# Tuning a nanobody against an acyl carrier protein

The target is an acyl carrier protein from Streptosporangiaceae: MDGELHERLADMIAKAADGAVDPAEVLAGQARLSDLGVTSLAYLRLIDAVDAEFGVELDPAAVDSLDSLVDYIRLHG

The starting binder is a 124-residue nanobody: QVQLVESGGGLVQAGGSLRLSCAASGFAFILQIHAWFRRAPGKEREFVAAIEWDEGKHFYTDSVKGRFTISRDHAKNTVSLQMNSLRPEDTAVYYCAAVPPDDPGNKGLFQIYWGQGTRVTVSA

Backbone model:
């Protein structure tokens, strides 16, 4: 369901950030990923992970929050 | 004025090697991360490898681990991709990419600078 995708993507973001970001803070809000401490390297890891799991080429310029990432996956996935 | 220029592409037999190089020029700032992406015929562009400019921390997509090596040369301001044990599925246009430093005050601007691409063809 929608909550499952949110939780999955929050976990993927946290893993891509290599422990620098609290997944609970990702889940809690519409905060910008850069404001939560997601670095450019973490974004590149996330691009790779999203392609591997969903077959979707993530455009990092189009995505800046968990909610926008979920919407992006639904639109393109 | 800013440029990323790839070189080293070409035709190679399966099992062979190529070394791609990317030169950065015209930037007023140090690019924080350099990466390689590729686009195979009829497919979307996919991530290949990335390296942090300062500390050399690197990351590879699974399909190239153990075969490709990304490296950087601070003196020449270049990044290279050594591609060994090449397979026909590695055939693609390879793009150099670079990411500027993260800036706490630069909200909403995640920028990737792209090169023109260099073609790699791996024949069976």

The site is largely helical. Target L41, Y43, L44 and I47 offer a hydrophobic surface, with target S40 and the loop residue P60 nearby. Target R32, R45, D48, D51, E57 and D64 add charge.

Numbering is sequential along each chain, and residues belong to the binder unless labelled as the target's. All structures here are computed models, and every outcome is a prediction drawn from them, not a measurement. Each step mutates the working design, the best so far, and is compared with it.

## Step 1: F110Y

F110, in CDR3, rests against target Y43 and P60. Should we expect F110Y to boost binding?

Result: No, expect a decline. The variant has no reliable modelled placement, so contacts cannot explain the cost of the added hydroxyl. F110 stays.

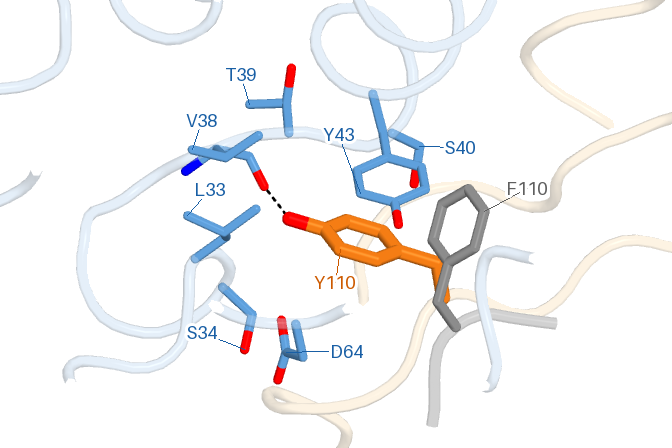
F110Y near target S34, Y43 and D64, with the old side chain gray, the new one orange and target residues blue. Here and below, any dashes link polar atoms that lie close in one sampled model; only those that persist from model to model count as bonds in the text.

## Step 2: F59D/F110L

F59, in CDR2, lies against target R45 and D48, while F110 meets target Y43 and P60. Is F59D/F110L predicted to strengthen or weaken binding?

Result: Predicted to weaken it, with no dependable picture of the complex. Losing aromatic surface or placing an acid beside target D48 may be responsible. Both mutations are dropped.

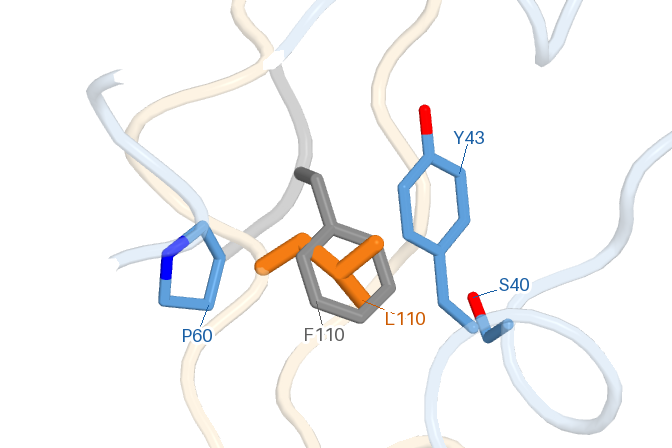
F110L with target S40, Y43 and P60.

## Step 3: D102I/G108Q/F110Y

In CDR3, D102 hydrogen-bonds to target S40, G108 grazes target R32, and F110 contacts target Y43 and P60. In what direction, if any, would D102I/G108Q/F110Y move binding?

Result: Downward, by prediction. The new contacts are uncertain. Isoleucine cannot keep the side-chain hydrogen bond, but this step singles out no mutation, and none is kept.

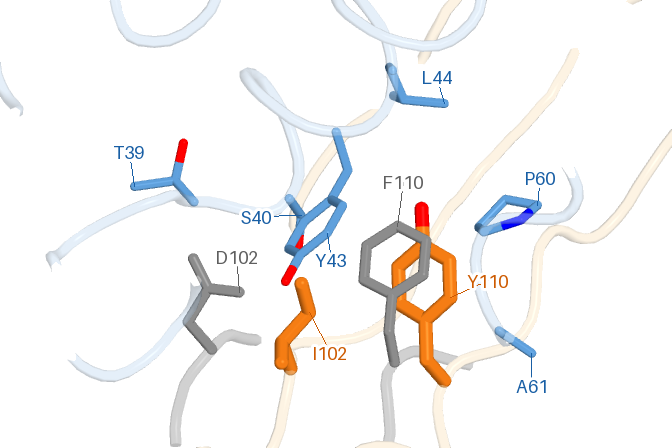
F110Y and D102I with target S40, Y43 and P60.

## Step 4: V99L

V99, in CDR3, sits against target S40. Should we expect V99L to boost binding?

Result: No, expect essentially no change. The longer leucine keeps target S40 and reaches target L44, while D102 gains target T39 and F110 gains target S34. Extra contacts need not improve a prediction, and V99 stays.

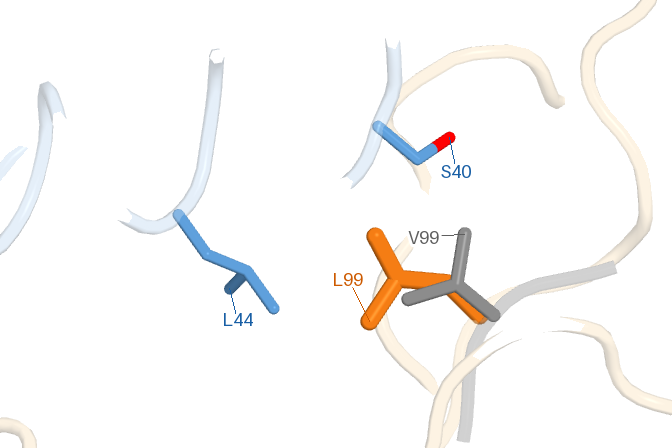
V99L with target S40 and L44.

## Step 5: E52V/F59K

In CDR2, E52 leans on target L41, and F59 on target R45 and D48. Is E52V/F59K predicted to strengthen or weaken binding?

Result: Predicted to weaken it greatly. No trustworthy arrangement emerges, and the pair is discarded. Lysine may be a poor substitute for a flat ring beside positive target R45, though E52V could also contribute.

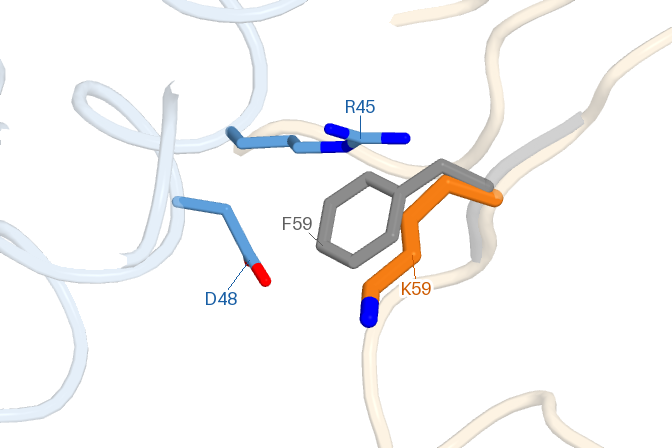
F59K overlaid on the working design's pose, with target R45 and D48.

## Step 6: K57Y/V99Q

K57, in CDR2, forms a salt bridge with target D18 and touches target L41, but lies near the like-charged target R45. V99 contacts target S40. Which way, if any, would K57Y/V99Q move binding?

Result: Sharply downward in the prediction, so neither is kept. The binder's placement is unresolved. A bulky ring at 57 or a polar amide near the hydrophobic patch might fit poorly.

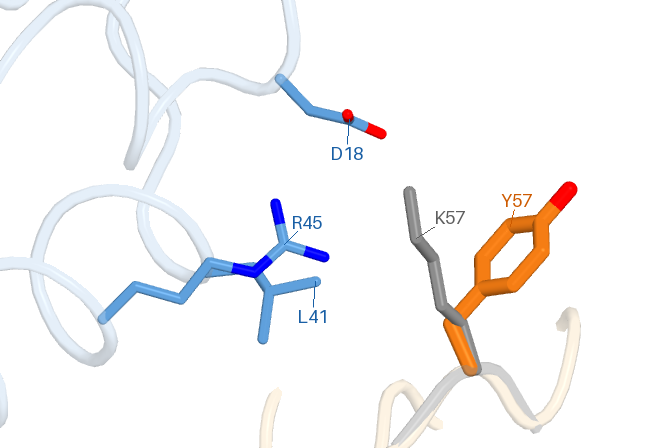
K57Y overlaid on the working design's pose, with target D18, L41 and R45.

## Step 7: D102I

D102 makes its hydrogen bond to target S40. Should we expect D102I alone to boost binding?

Result: No, expect a decline. Although the new contacts cannot be read reliably, this position seems to prefer a polar, charged group to a hydrophobic one. D102 stays.

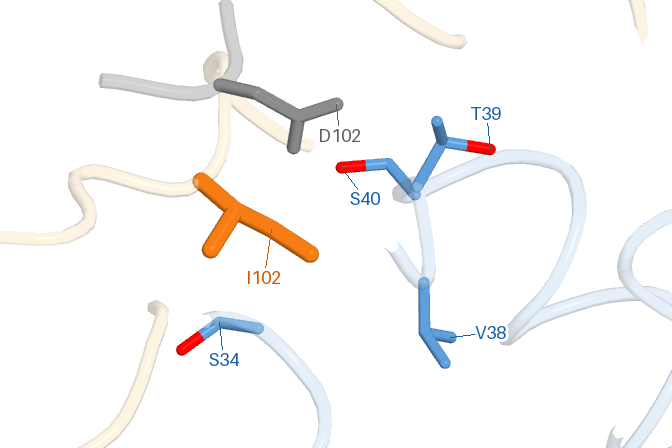
D102I with target S34, V38, T39 and S40.

## Step 8: K107E/G108R/I112R

In CDR3, K107 and G108 brush target R32, and I112 brushes target P60. Is K107E/G108R/I112R predicted to strengthen or weaken binding?

Result: Predicted to weaken it, and the set is dropped. The model settles on no clear complex. Such faint original contacts explain little, though replacing a flexible glycine might disturb the loop.

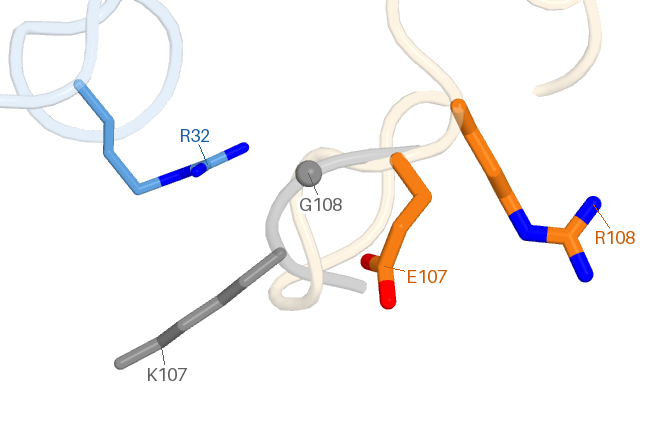
G108R and K107E overlaid on the working design's pose, with target R32.

## Step 9: K57S

K57 still pairs with target D18, touches target L41 and sits near target R45. In what direction, if any, would K57S move binding?

Result: Upward, by prediction, and K57S enters the working design. Serine makes no lasting target contact. Relief from repulsion by target R45, or simply less bulk, may outweigh the lost salt bridge.

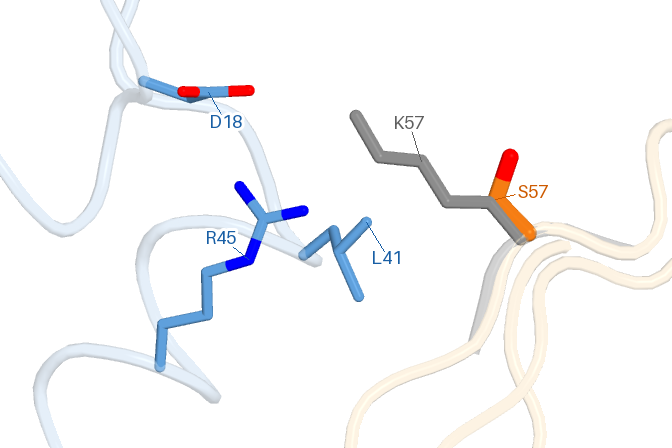
K57S with target D18, L41 and R45.

## Step 10: F110Y/I112M

In the new working design, F110 has no consistent target contact, and I112 only skims target P60. Should we expect F110Y/I112M to boost binding?

Result: Yes, a boost is predicted, and both carry forward. Y110 lies against target P60 and A61 and hydrogen-bonds to target D64, while M112 finds no steady partner. The hydroxyl plausibly helps, but F110Y alone loses in step 1, so the benefit may depend on S57 or M112.

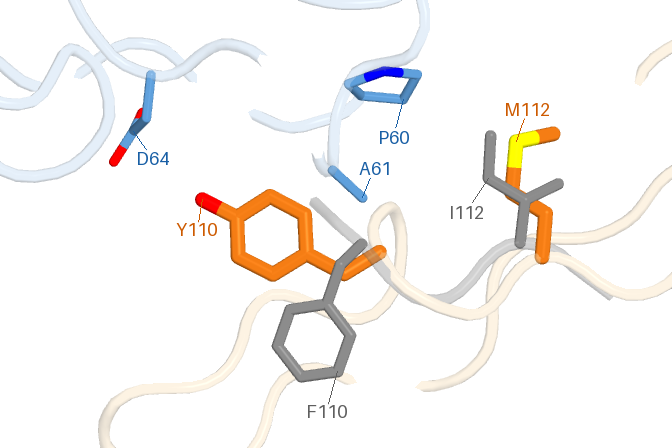
F110Y and I112M with target P60, A61 and D64.

## Step 11: Q32E/E52N/L109R

Q32, in CDR1, grazes target S40, and E52 contacts target L41. L109, in CDR3, nestles against target Y43, L44 and P60. Is Q32E/E52N/L109R predicted to strengthen or weaken binding?

Result: Predicted to weaken it greatly. E32 still grazes target S40, but N52 and R109 disengage. The binder shifts, and despite gains elsewhere, I33 and F59 lose target L44. A charged arginine probably suits the hydrophobic patch poorly, though it is not tested alone. Nothing carries forward.

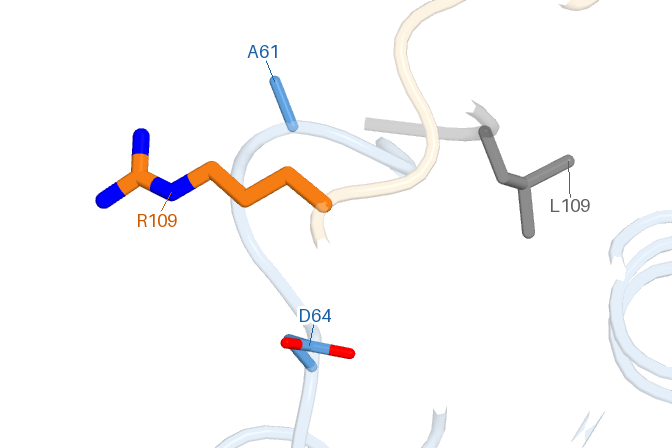
L109R with target A61 and D64, the earlier binder overlaid on the new pose.

## Step 12: P101I

P101, in CDR3, has no persistent contact with the target. Which way, if any, would P101I move binding?

Result: Downward in the prediction, so P101 stays. Isoleucine also finds no partner, and Y110 loses target A61. Proline's rigid backbone may help position the rest of the loop.

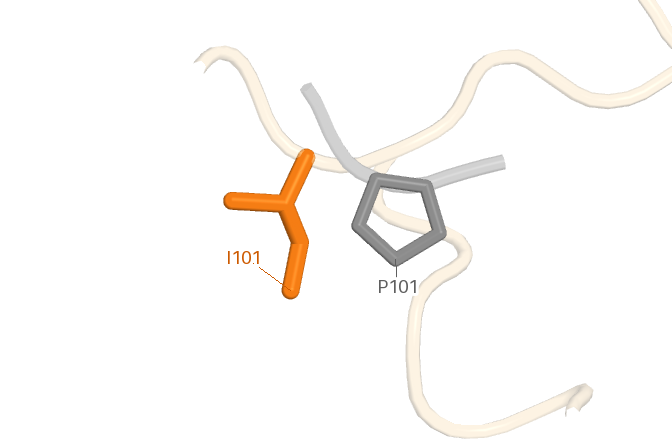
P101I, with no target residue close enough to draw.

## Step 13: E52N/L109R

E52 touches target L41, and L109 touches target Y43, L44 and P60. Should we expect E52N/L109R to boost binding?

Result: No, expect a steep decline, with no well-defined complex. The pair is dropped. The predicted loss in step 11 evidently does not require Q32E, but these two mutations remain unseparated.

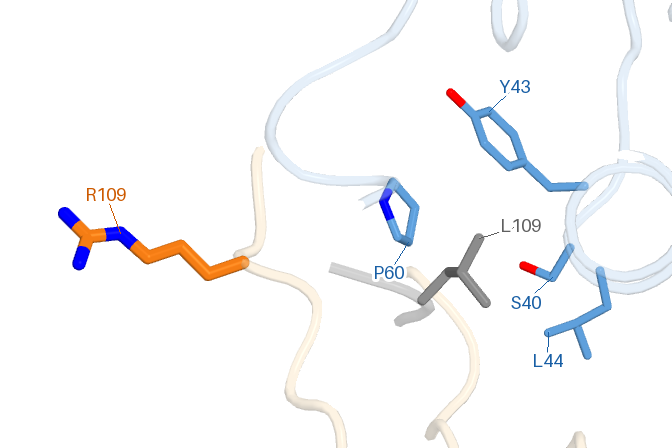
L109R overlaid on the working design's pose, with target S40, Y43, L44 and P60.

## Step 14: D102I

D102 now only brushes target S40. Is D102I predicted to strengthen or weaken binding in this setting?

Result: Predicted to weaken it greatly, leaving the binder's position uncertain. The earlier hydrogen bond cannot be the whole explanation, so aspartate's charge or its effect on loop shape may matter. D102 stays.

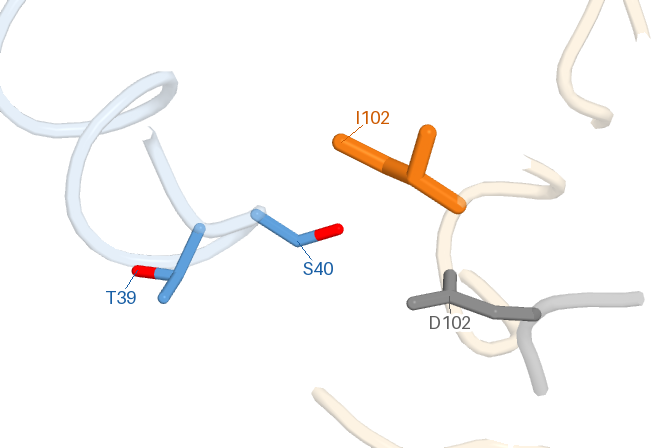
D102I overlaid on the working design's pose, with target T39 and S40.

## Step 15: I33A/V99L/P100E

I33, in CDR1, contacts target S40, L41 and L44. V99 now just skims target S40, and P100 has no regular partner. In what direction, if any, would I33A/V99L/P100E move binding?

Result: Upward, by prediction, and all three are kept. The binder shifts, and L99 fits against target S40, Y43, L44 and P60, with a backbone hydrogen bond to that serine. A33 retains target S40 and L41, while E100 grazes target S40. A35 and A50 gain target L44, and F37 gains target I47. E44 loses its hydrogen bond and like-charge approach to target E57, and L109 leaves target Y43.

Since V99L alone is neutral in step 4, the smaller residue at 33 may let leucine settle in, though no mutation is isolated here.

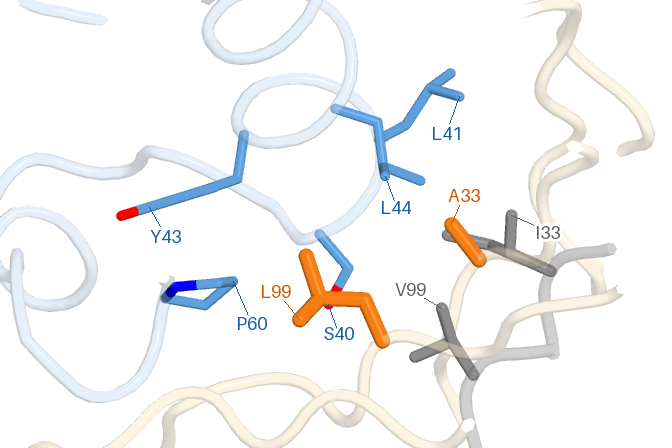
I33A and V99L with target S40, L41, Y43, L44 and P60.

## Step 16: H58T/K107S

H58, in CDR2, makes no sustained target contact, and K107 lightly touches target R32. Should we expect H58T/K107S to boost binding?

Result: Yes, a boost is predicted, and both are kept. T58 remains unengaged, and S107 still only grazes target R32. F47 gains target L44, while F59 loses target L41 and L44. Removing a positive charge near target R32 may help, but the contacts give no clear explanation.

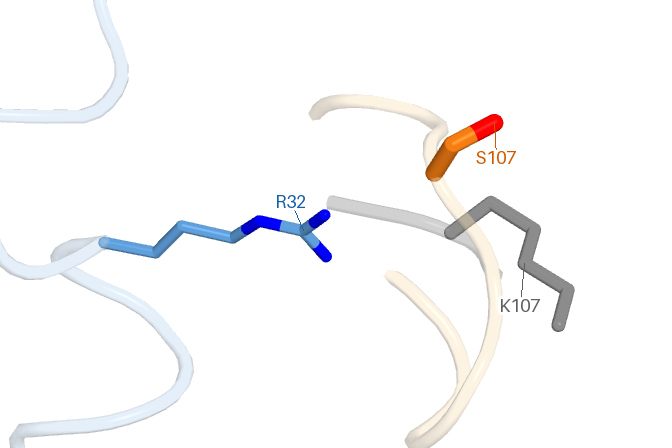
K107S with target R32.

## What this target wants

The best design overall carries I33A/K57S/H58T/V99L/P100E/K107S/F110Y/I112M. It is predicted to bind far better than the start, and its interface is modelled with confidence.

Its sequence is: QVQLVESGGGLVQAGGSLRLSCAASGFAFILQAHAWFRRAPGKEREFVAAIEWDEGSTFYTDSVKGRFTISRDHAKNTVSLQMNSLRPEDTAVYYCAALEPDDPGNSGLYQMYWGQGTRVTVSA

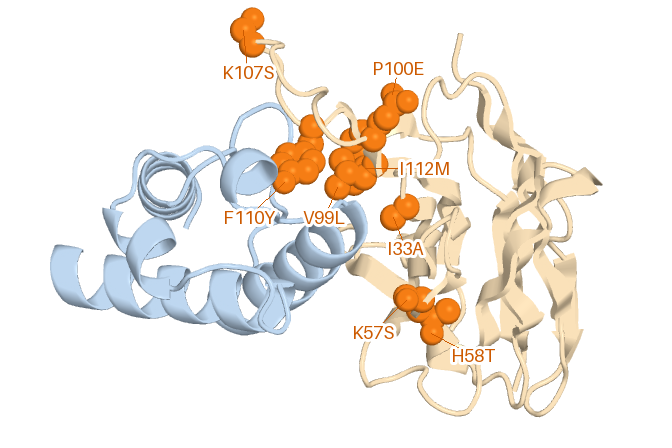
The final complex, with the target pale blue, the binder pale orange and mutated side chains as orange spheres.

The predictions favor hydrophobic cover around target L44, supplied by small A35 and A50, aromatic framework residues F37 and F47, and L99. Beside them, A33 and E52 meet target L41, F59 lies against target R45 and D48, and T61 hydrogen-bonds to target D48.

In CDR3, they favor an acid at 102, which ends up in a salt bridge with target R32. Tyrosine suits 110 in this setting, contacting target L33, S34 and Y43 and hydrogen-bonding to the backbone of target S34 and V38. Nonpolar L109 meets target A61 and D64, and M112 meets target P60.

They also favor serine over lysine near the target's arginines, clearly at 57 and possibly at 107. They disfavor isoleucine at 101 or 102, and the tested combinations that put charge at 59 or 109 or replace E52. Because F110Y and V99L appear in improved designs only alongside other mutations, each side chain is best judged with its neighbors.